The site on this C-type lysozyme inhibitor domain-containing protein posed a mixed chemical problem. Its strands and loops displayed nonpolar side chains beside acidic residues and exposed backbone groups, so a binder had to cover greasy patches while supplying polar partners close by.

Target sequence: MKRFLKYFILFPLLAILTSCTPLTSPNPMAAVISSVIFVSDSGQAVRAVYRDDDTVTLTFPDGRMEILNLAISASGARYVAGENEWWEHQGEATYSTSNQTIFTGRLQIPAQ

Starting 75-residue minibinder: SAAELRELNRIDDAMDAFMEGLLDAIRAEGIDPDPSLTVDQWADTPLVRLYKRVNRAMREFRIRNLPLRARLLAQ

Folding the sequences together gives this model.
């Protein structure tokens, strides 16, 4: 009897834990930390969505989206995917591919 | 205000200096920081793990304060 009681109590407790803990989701509606817009001198805008899974999602003016992963840097916040890099520091950001910067923008207040 | 923005930049500069010191320590262990790698692709040492934790915490501070920085820049 004693082992059955432990077994029955443990099973409901385990089910409660699995119900109460968020299932590890392979998608990545990881919590958004911030969503901001960077605008170039030519008026092109890139939206950057930073999540607590160490990613940033960029949306380019043509609607293309790219997810980059947190990378090593001495300064700022740097994210990479293959040869592509997004680097933000003190409100300025660059997007580079194959070491060639193709976007430079300044932080703008969202919802303007 | 300009004073608030300067203070945010001072905090950023202090975090940059601390991260550079950690990278120097990692280089001293014989691990060359490869800018093409993600943090998960580096060797798994205690110092690299410390760097990852600090990098994540400082990155979270920076990105959480981006909206505030945007307001201050607009003033």
């Amino acid at each position: 009897m004693k082992r059955f009681l432990k077994y029955f109590i443990l099973f409901p407790l385990l089910a409660i834990l699995t119900s109460c803990t968020p299932l590890t989701s392979p998608n990545p509606m990881a919590a958004v930390i911030s969503s901001v817009i960077f605008v170039s001198d030519s008026g092109q805008a890139v939206r950057a969505v930073y999540r607590d899974d160490d990613t940033v999602t960029l949306t380019f003016p043509d609607g293309r989206m790219e997810i980059l992963n947190l990378a090593i840097s001495a300064s700022g916040a740097r994210y990479v995917a293959g040869e592509n890099e997004w680097w933000e520091h003190q409100g300025e950001a660059t997007y580079s591919t194959s070491n060639q910067t193709i976007f430079t923008g300044r932080l703008q207040i969202p919802a303007q | 205000s300009a004073a608030e923005l300067r203070e945010l930049n001072r905090i950023d500069d202090a975090m940059d200096a601390f991260m550079e010191g950690l990278l120097d320590a990692i280089r001293a262990e014989g691990i060359d920081p490869d800018p093409s790698l993600t943090v998960d692709q580096w060797a798994d040492t205690p110092l690299v793990r410390l760097y990852k934790r600090v990098n994540r915490a400082m990155r979270e501070f920076r990105i959480r304060n981006l909206p505030l920085r945007a307001r201050l820049l607009a003033q």

All structures and binding outcomes here were computed, and none was measured.

At the start, the binder's first helix lay against target Ala74 to Gly76, His89 and Gln90, and its loop ran along target Leu70 to Ile72. Its second helix brought two arginines to target Asp54, then covered a nonpolar patch formed by target Ile33, Val36, Tyr50 and Leu107. Each trial was built on and compared with the baseline, the best design so far.

## Trial 1

The N55L variant was predicted to bind the target far better. In the binder's second helix, Asn55 had only grazed target Leu70 and Ala71, whereas leucine settled against Leu70. Binder Val39 also reached that leucine, and binder Met19 met target Ala74. A nonpolar side chain probably suited this spot better than an amide. The change was kept.

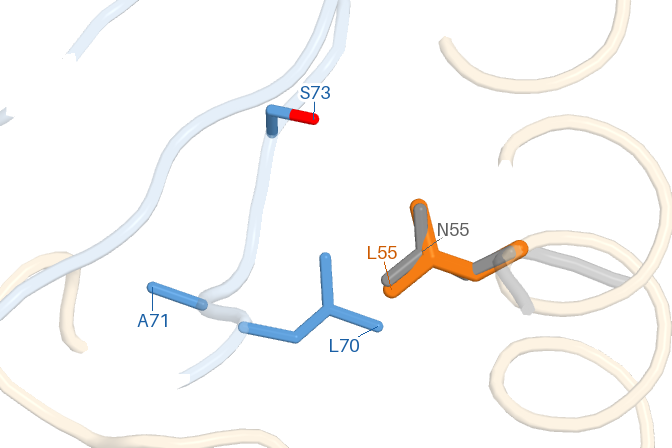
N55L beside target Leu70, Ala71 and Ser73, with the old side chain gray, the new one orange and target residues blue. These views use one predicted model apiece and draw its polar contacts as dashes; the description keeps to bonds found in a majority of the models.

## Trial 2

With E60R in place, the modelled binder appeared to outbind the baseline. Second-helix Glu60 had no lasting contact in that baseline, while arginine rested on target Ile33, and binder Arg59 traded backbone hydrogen bonds for a salt bridge to target Asp54. Positive charge plausibly suited this acidic neighborhood. E60R joined the baseline.

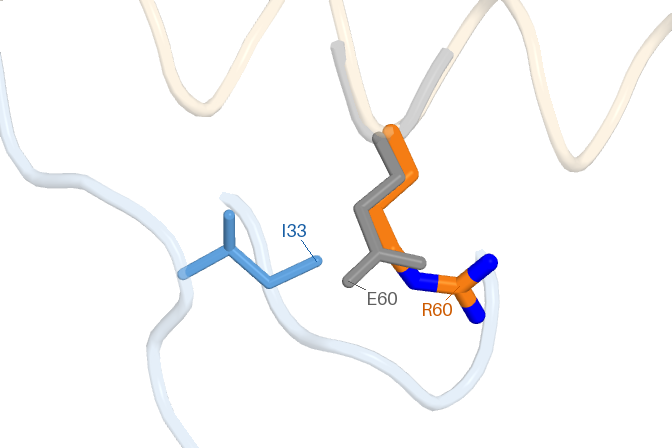
E60R beside target Ile33.

## Trial 3

Introducing W42F gave a decline in predicted binding. Both rings at this binder loop position lay against target Ile72, and binder Asp12 gained a hydrogen bond to target His89, so the contacts did not explain the loss. Trp42 stayed.

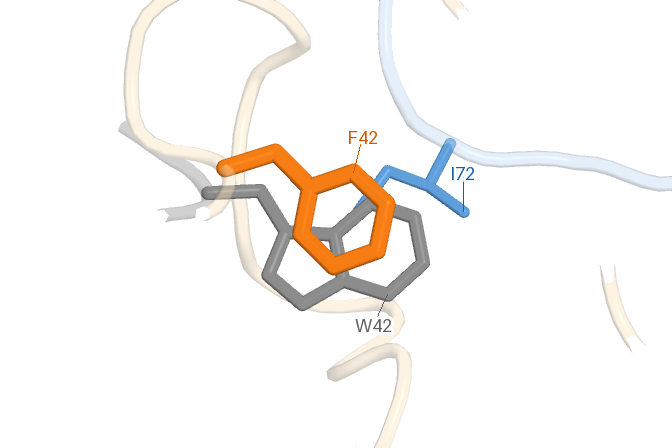
W42F beside target Ile72.

## Trial 4

The D12E form of the binder was predicted to grip the target less tightly. First-helix Asp12 had rested against target Gln90, which glutamate scarcely reached. With charge unchanged, the longer side chain may have fitted less well in this background. It was set aside.

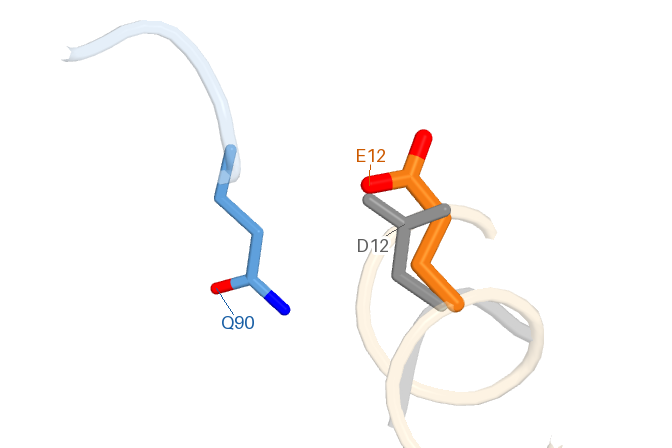
D12E beside target Gln90.

## Trial 5

The E20F+D34V+R69T variant was computed to bind far worse and was dropped. First-helix Phe20 gained packing on target Ala74, while loop position 34 remained marginal to target Ile72. In the second helix, Thr69 kept arginine's contact with target Leu107 but lost Gln90. Binder Arg62 also lost its hydrogen bond to target Gly76. No single change could be blamed.

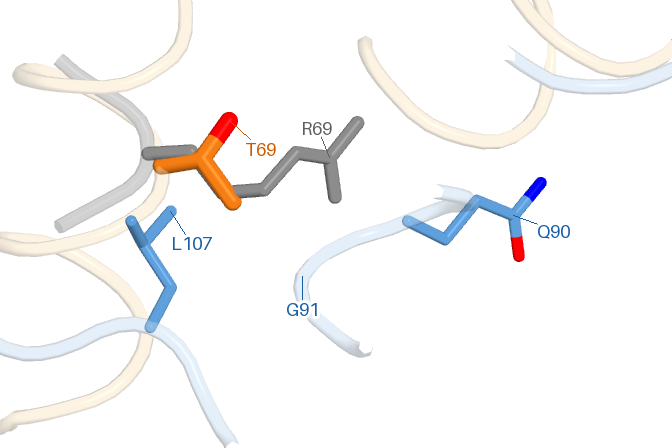
R69T with target Gln90, Gly91 and Leu107.

## Trial 6

With E20V+Y51H+R56H in place, the modelled binder appeared to fall far short of the baseline. Binder position 20 still only brushed target Ala74. In the second helix, His51 lost tyrosine's packing on target Ile72 and its hydrogen bond to the Ser73 backbone, while His56 replaced a salt bridge to target Asp54 with a hydrogen bond. Either loss could have mattered, and the set was discarded.

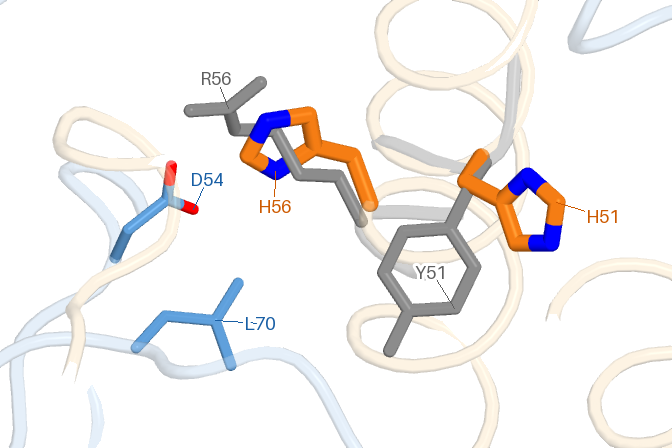
R56H and Y51H with target Asp54 and Leu70, the old binder overlaid on the new pose.

## Trial 7

Introducing R71E brought a large decline in computed binding. Second-helix Arg71 had merely skimmed target Ile109, and glutamate made no stable contact. So small a difference did not account for the result, though reversing the charge might have disturbed longer-range electrostatics. Arg71 was retained.

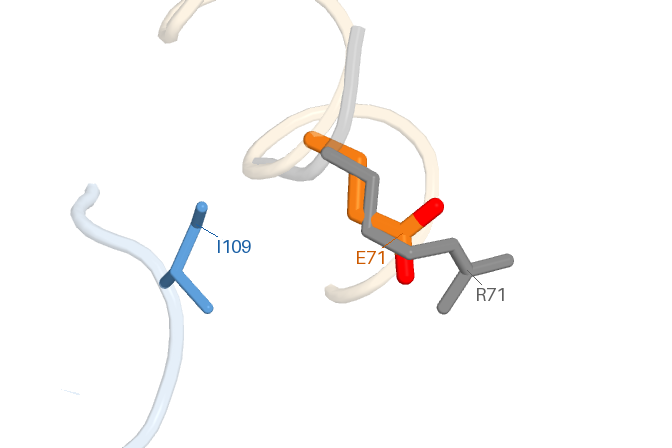
R71E near target Ile109, the old binder overlaid on the new pose.

## Trial 8

The L66T form was predicted to grip far less tightly and was rejected. Second-helix Leu66 had nestled among target Val36, Tyr50 and Glu88, whereas threonine touched Val36 and Leu107. Binder Ile63 also lost its backbone hydrogen bond to target Ser34. The smaller, more polar residue probably filled this patch poorly.

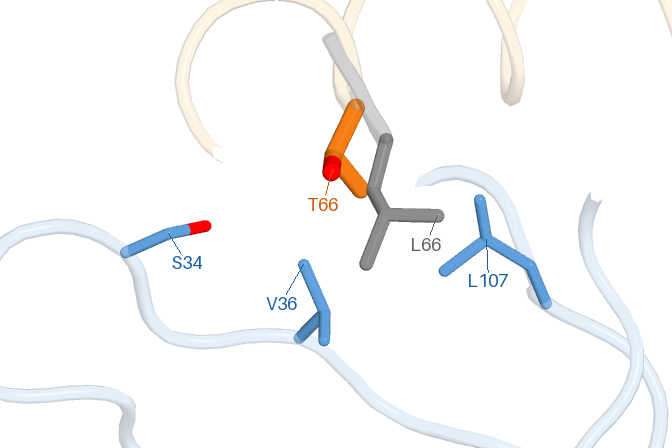
L66T with target Ser34, Val36 and Leu107, the old binder overlaid on the new pose.

## Trial 9

The R60I+A70M+L73Y variant was expected to bind far worse, leaving the baseline unchanged. Along the second helix, Ile60 nearly lost target Ile33, Met70 extended from target Leu107 to Val36 and Pro110, and Tyr73 exchanged target Leu107 for Ile109. Binder Pro67 came away from target Ser34 and Val36. Added bulk may have displaced the helix, but its effect could not be separated from the loss of Arg60.

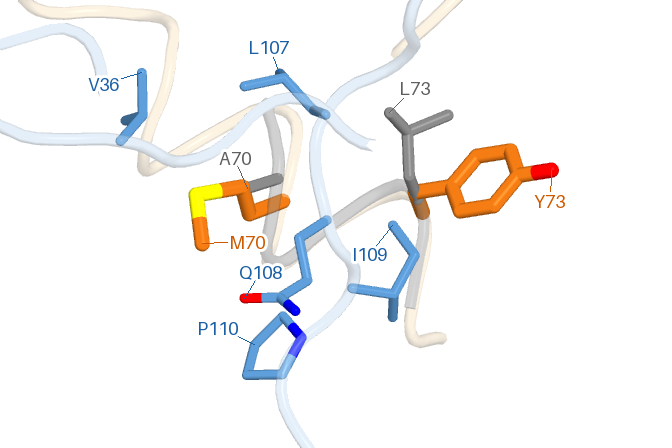
A70M and L73Y with target Val36 and Leu107 to Pro110.

## Trial 10

With M19Y in place, the modelled binder appeared to underperform the baseline by a wide margin. First-helix Met19 had leaned on target Ala74, but tyrosine found no steady partner. Binder Leu23 also lost that alanine, binder Tyr51 its hydrogen bond, and binder Arg59 its salt bridge, despite new hydrogen bonds. The rigid ring possibly disrupted packing that flexible methionine allowed. Met19 stayed.

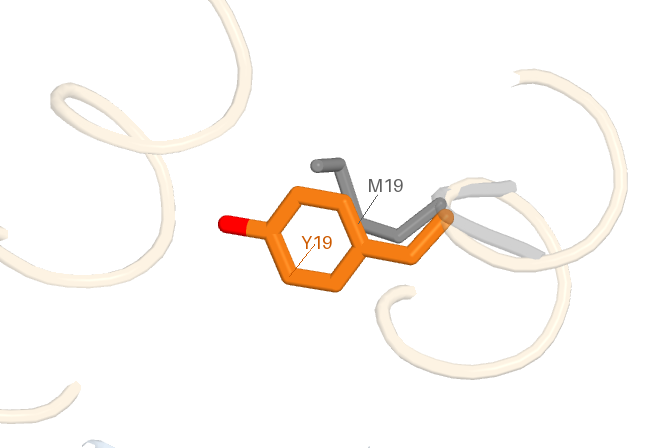
M19Y, the old binder overlaid on the new pose, with no target residue near enough to draw.

## Trial 11

Introducing Y51W produced a steep fall in predicted binding. Tryptophan in the second helix touched target Ile72 and Ser73 but lost tyrosine's hydrogen bond to the Ser73 backbone. Binder Arg59 gave up its salt bridge for bonds to the target Ser73 and Gly76 backbone. Like the histidine variant, this suggested a role for tyrosine's hydroxyl, and Tyr51 remained.

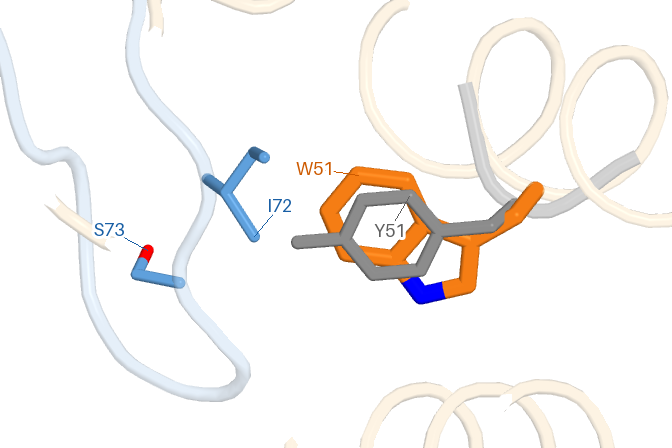
Y51W beside target Ile72 and Ser73.

## Trial 12

The D12E+W42F+M58F form was predicted to grip the target more tightly and became the baseline. Binder positions 12 and 42 still met target Gln90 and Ile72, respectively, and second-helix position 58 had no steady target contact before or after. The backbones of binder Asn9 and Leu37 gained hydrogen bonds to those same two target residues.

D12E and W42F had each been unfavorable alone. Phe58 may have repacked the binder to accommodate them, but it was never tried separately, so the gain belonged to the combination.

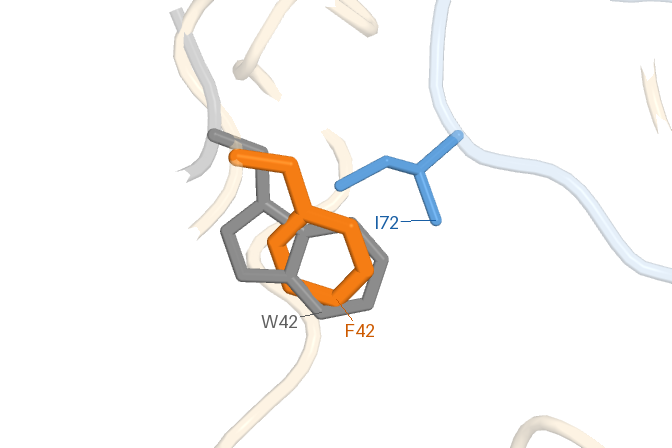
W42F, one of this trial's changes, beside target Ile72.

## Trial 13

The L55W variant was computed to bind worse. Tryptophan kept leucine's contact with target Leu70, spread over Ser73 to Ser75 and hydrogen-bonded to the Ala71 backbone. However, binder Asn9, Asp16 and Arg59 lost hydrogen bonds, suggesting that the large ring unsettled other parts of the interface. Leu55 was kept.

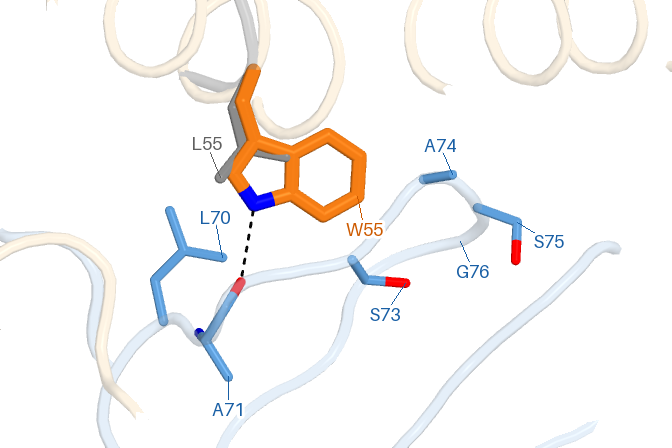
L55W with target Leu70, Ala71 and Ser73 to Gly76, the old binder overlaid on the new pose.

## Trial 14

With F42L in place, the modelled binder appeared to match the baseline. Leucine still covered target Ile72, which gained contact with binder Pro33 but lost its backbone bond to binder Leu37. An aromatic ring seemed dispensable in this background, but Phe42 stayed.

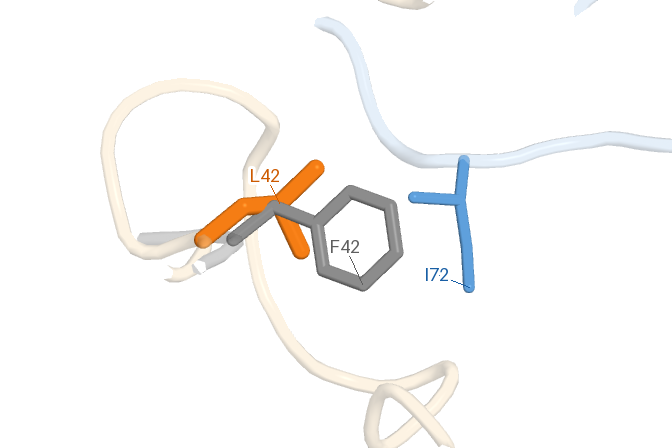
F42L beside target Ile72.

## Trial 15

Introducing L37K gave no real shift in predicted binding and was not carried forward. Either loop residue bonded backbone to backbone with target Ile72, which probably explained why the side chain mattered little.

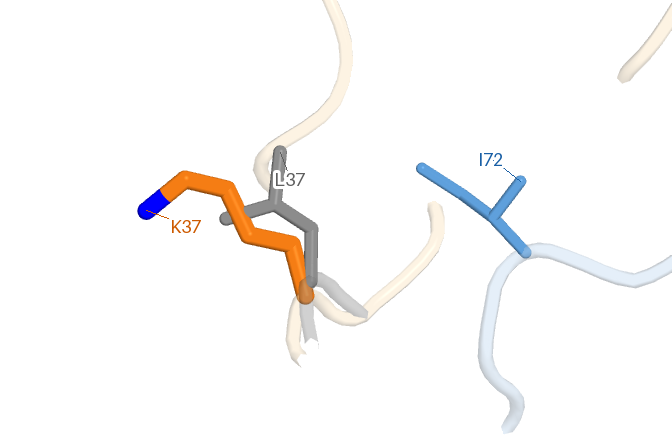
L37K beside target Ile72.

## Trial 16

The E29S form was expected to grip about as tightly as the baseline. Neither residue at this first-helix position held a target contact, consistent with the neutral result. Glu29 remained.

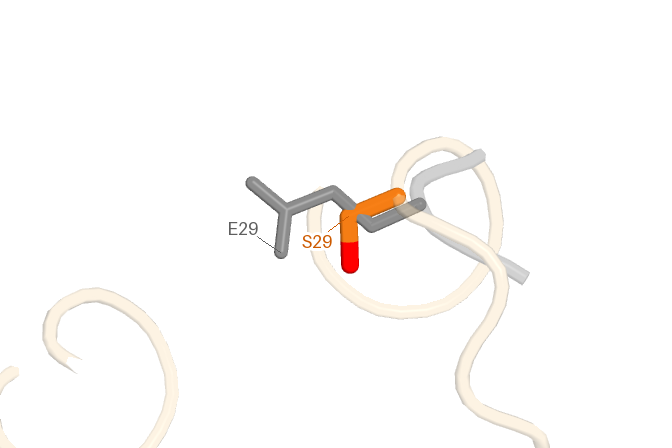
E29S, with no target residue near enough to draw.

## Trial 17

The R69Y variant was predicted to bind worse and was dropped. Tyrosine kept arginine's contact with target Gln90 but exchanged Leu107 for Gly91, and binder Asn9, Asp16 and Arg59 lost hydrogen bonds. Arginine's flexible length perhaps let it span target Gln90 and Leu107, as neither tyrosine nor threonine did.

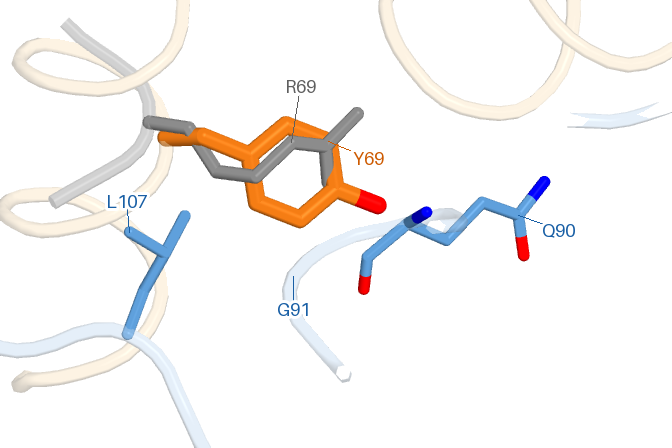
R69Y with target Gln90, Gly91 and Leu107.

## Resulting design

The best design came from trial 12 and carried D12E+W42F+N55L+M58F+E60R. It was predicted to bind far better than the start, through a confidently modelled interface.

Final sequence: SAAELRELNRIEDAMDAFMEGLLDAIRAEGIDPDPSLTVDQFADTPLVRLYKRVLRAFRRFRIRNLPLRARLLAQ

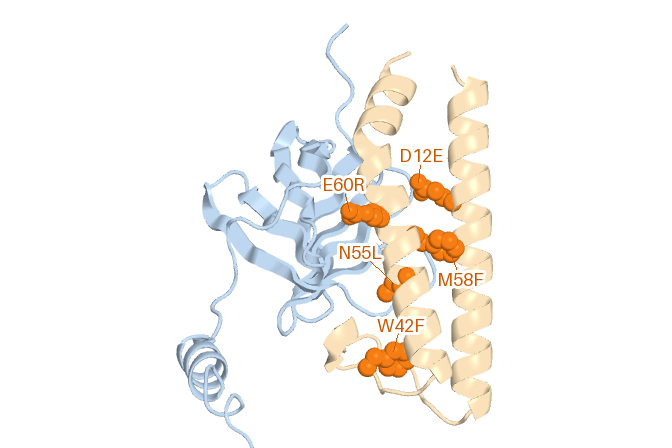
The final complex, with the target pale blue, the binder pale orange and side chains differing from the start as orange spheres.

## What the target wanted

The predictions favored moderately sized nonpolar side chains on the greasy patches: binder Leu55 on target Leu70, binder Leu66 on target Val36 and Tyr50, and binder Met19 on target Ala74. Binder position 42 covered target Ile72 about equally well with phenylalanine or leucine in the final background, where Glu12, Phe42 and Phe58 had helped as a set.

Among polar contacts, they favored binder Tyr51 bonded to the target Ser73 backbone, and binder Arg69 spanning target Gln90 and Leu107. Arginines also faced the acidic patch, where binder Arg56 and Arg59 paired with target Asp54 and, in the final model, binder Arg60 paired with target Asp52.

Binder positions 29 and 37 tolerated the changes tried. The predictions argued against bulkier rings at 19, 51 and 55, a small polar residue at 66 and charge reversal at 71, and against extra packing that came at the cost of existing hydrogen bonds or salt bridges.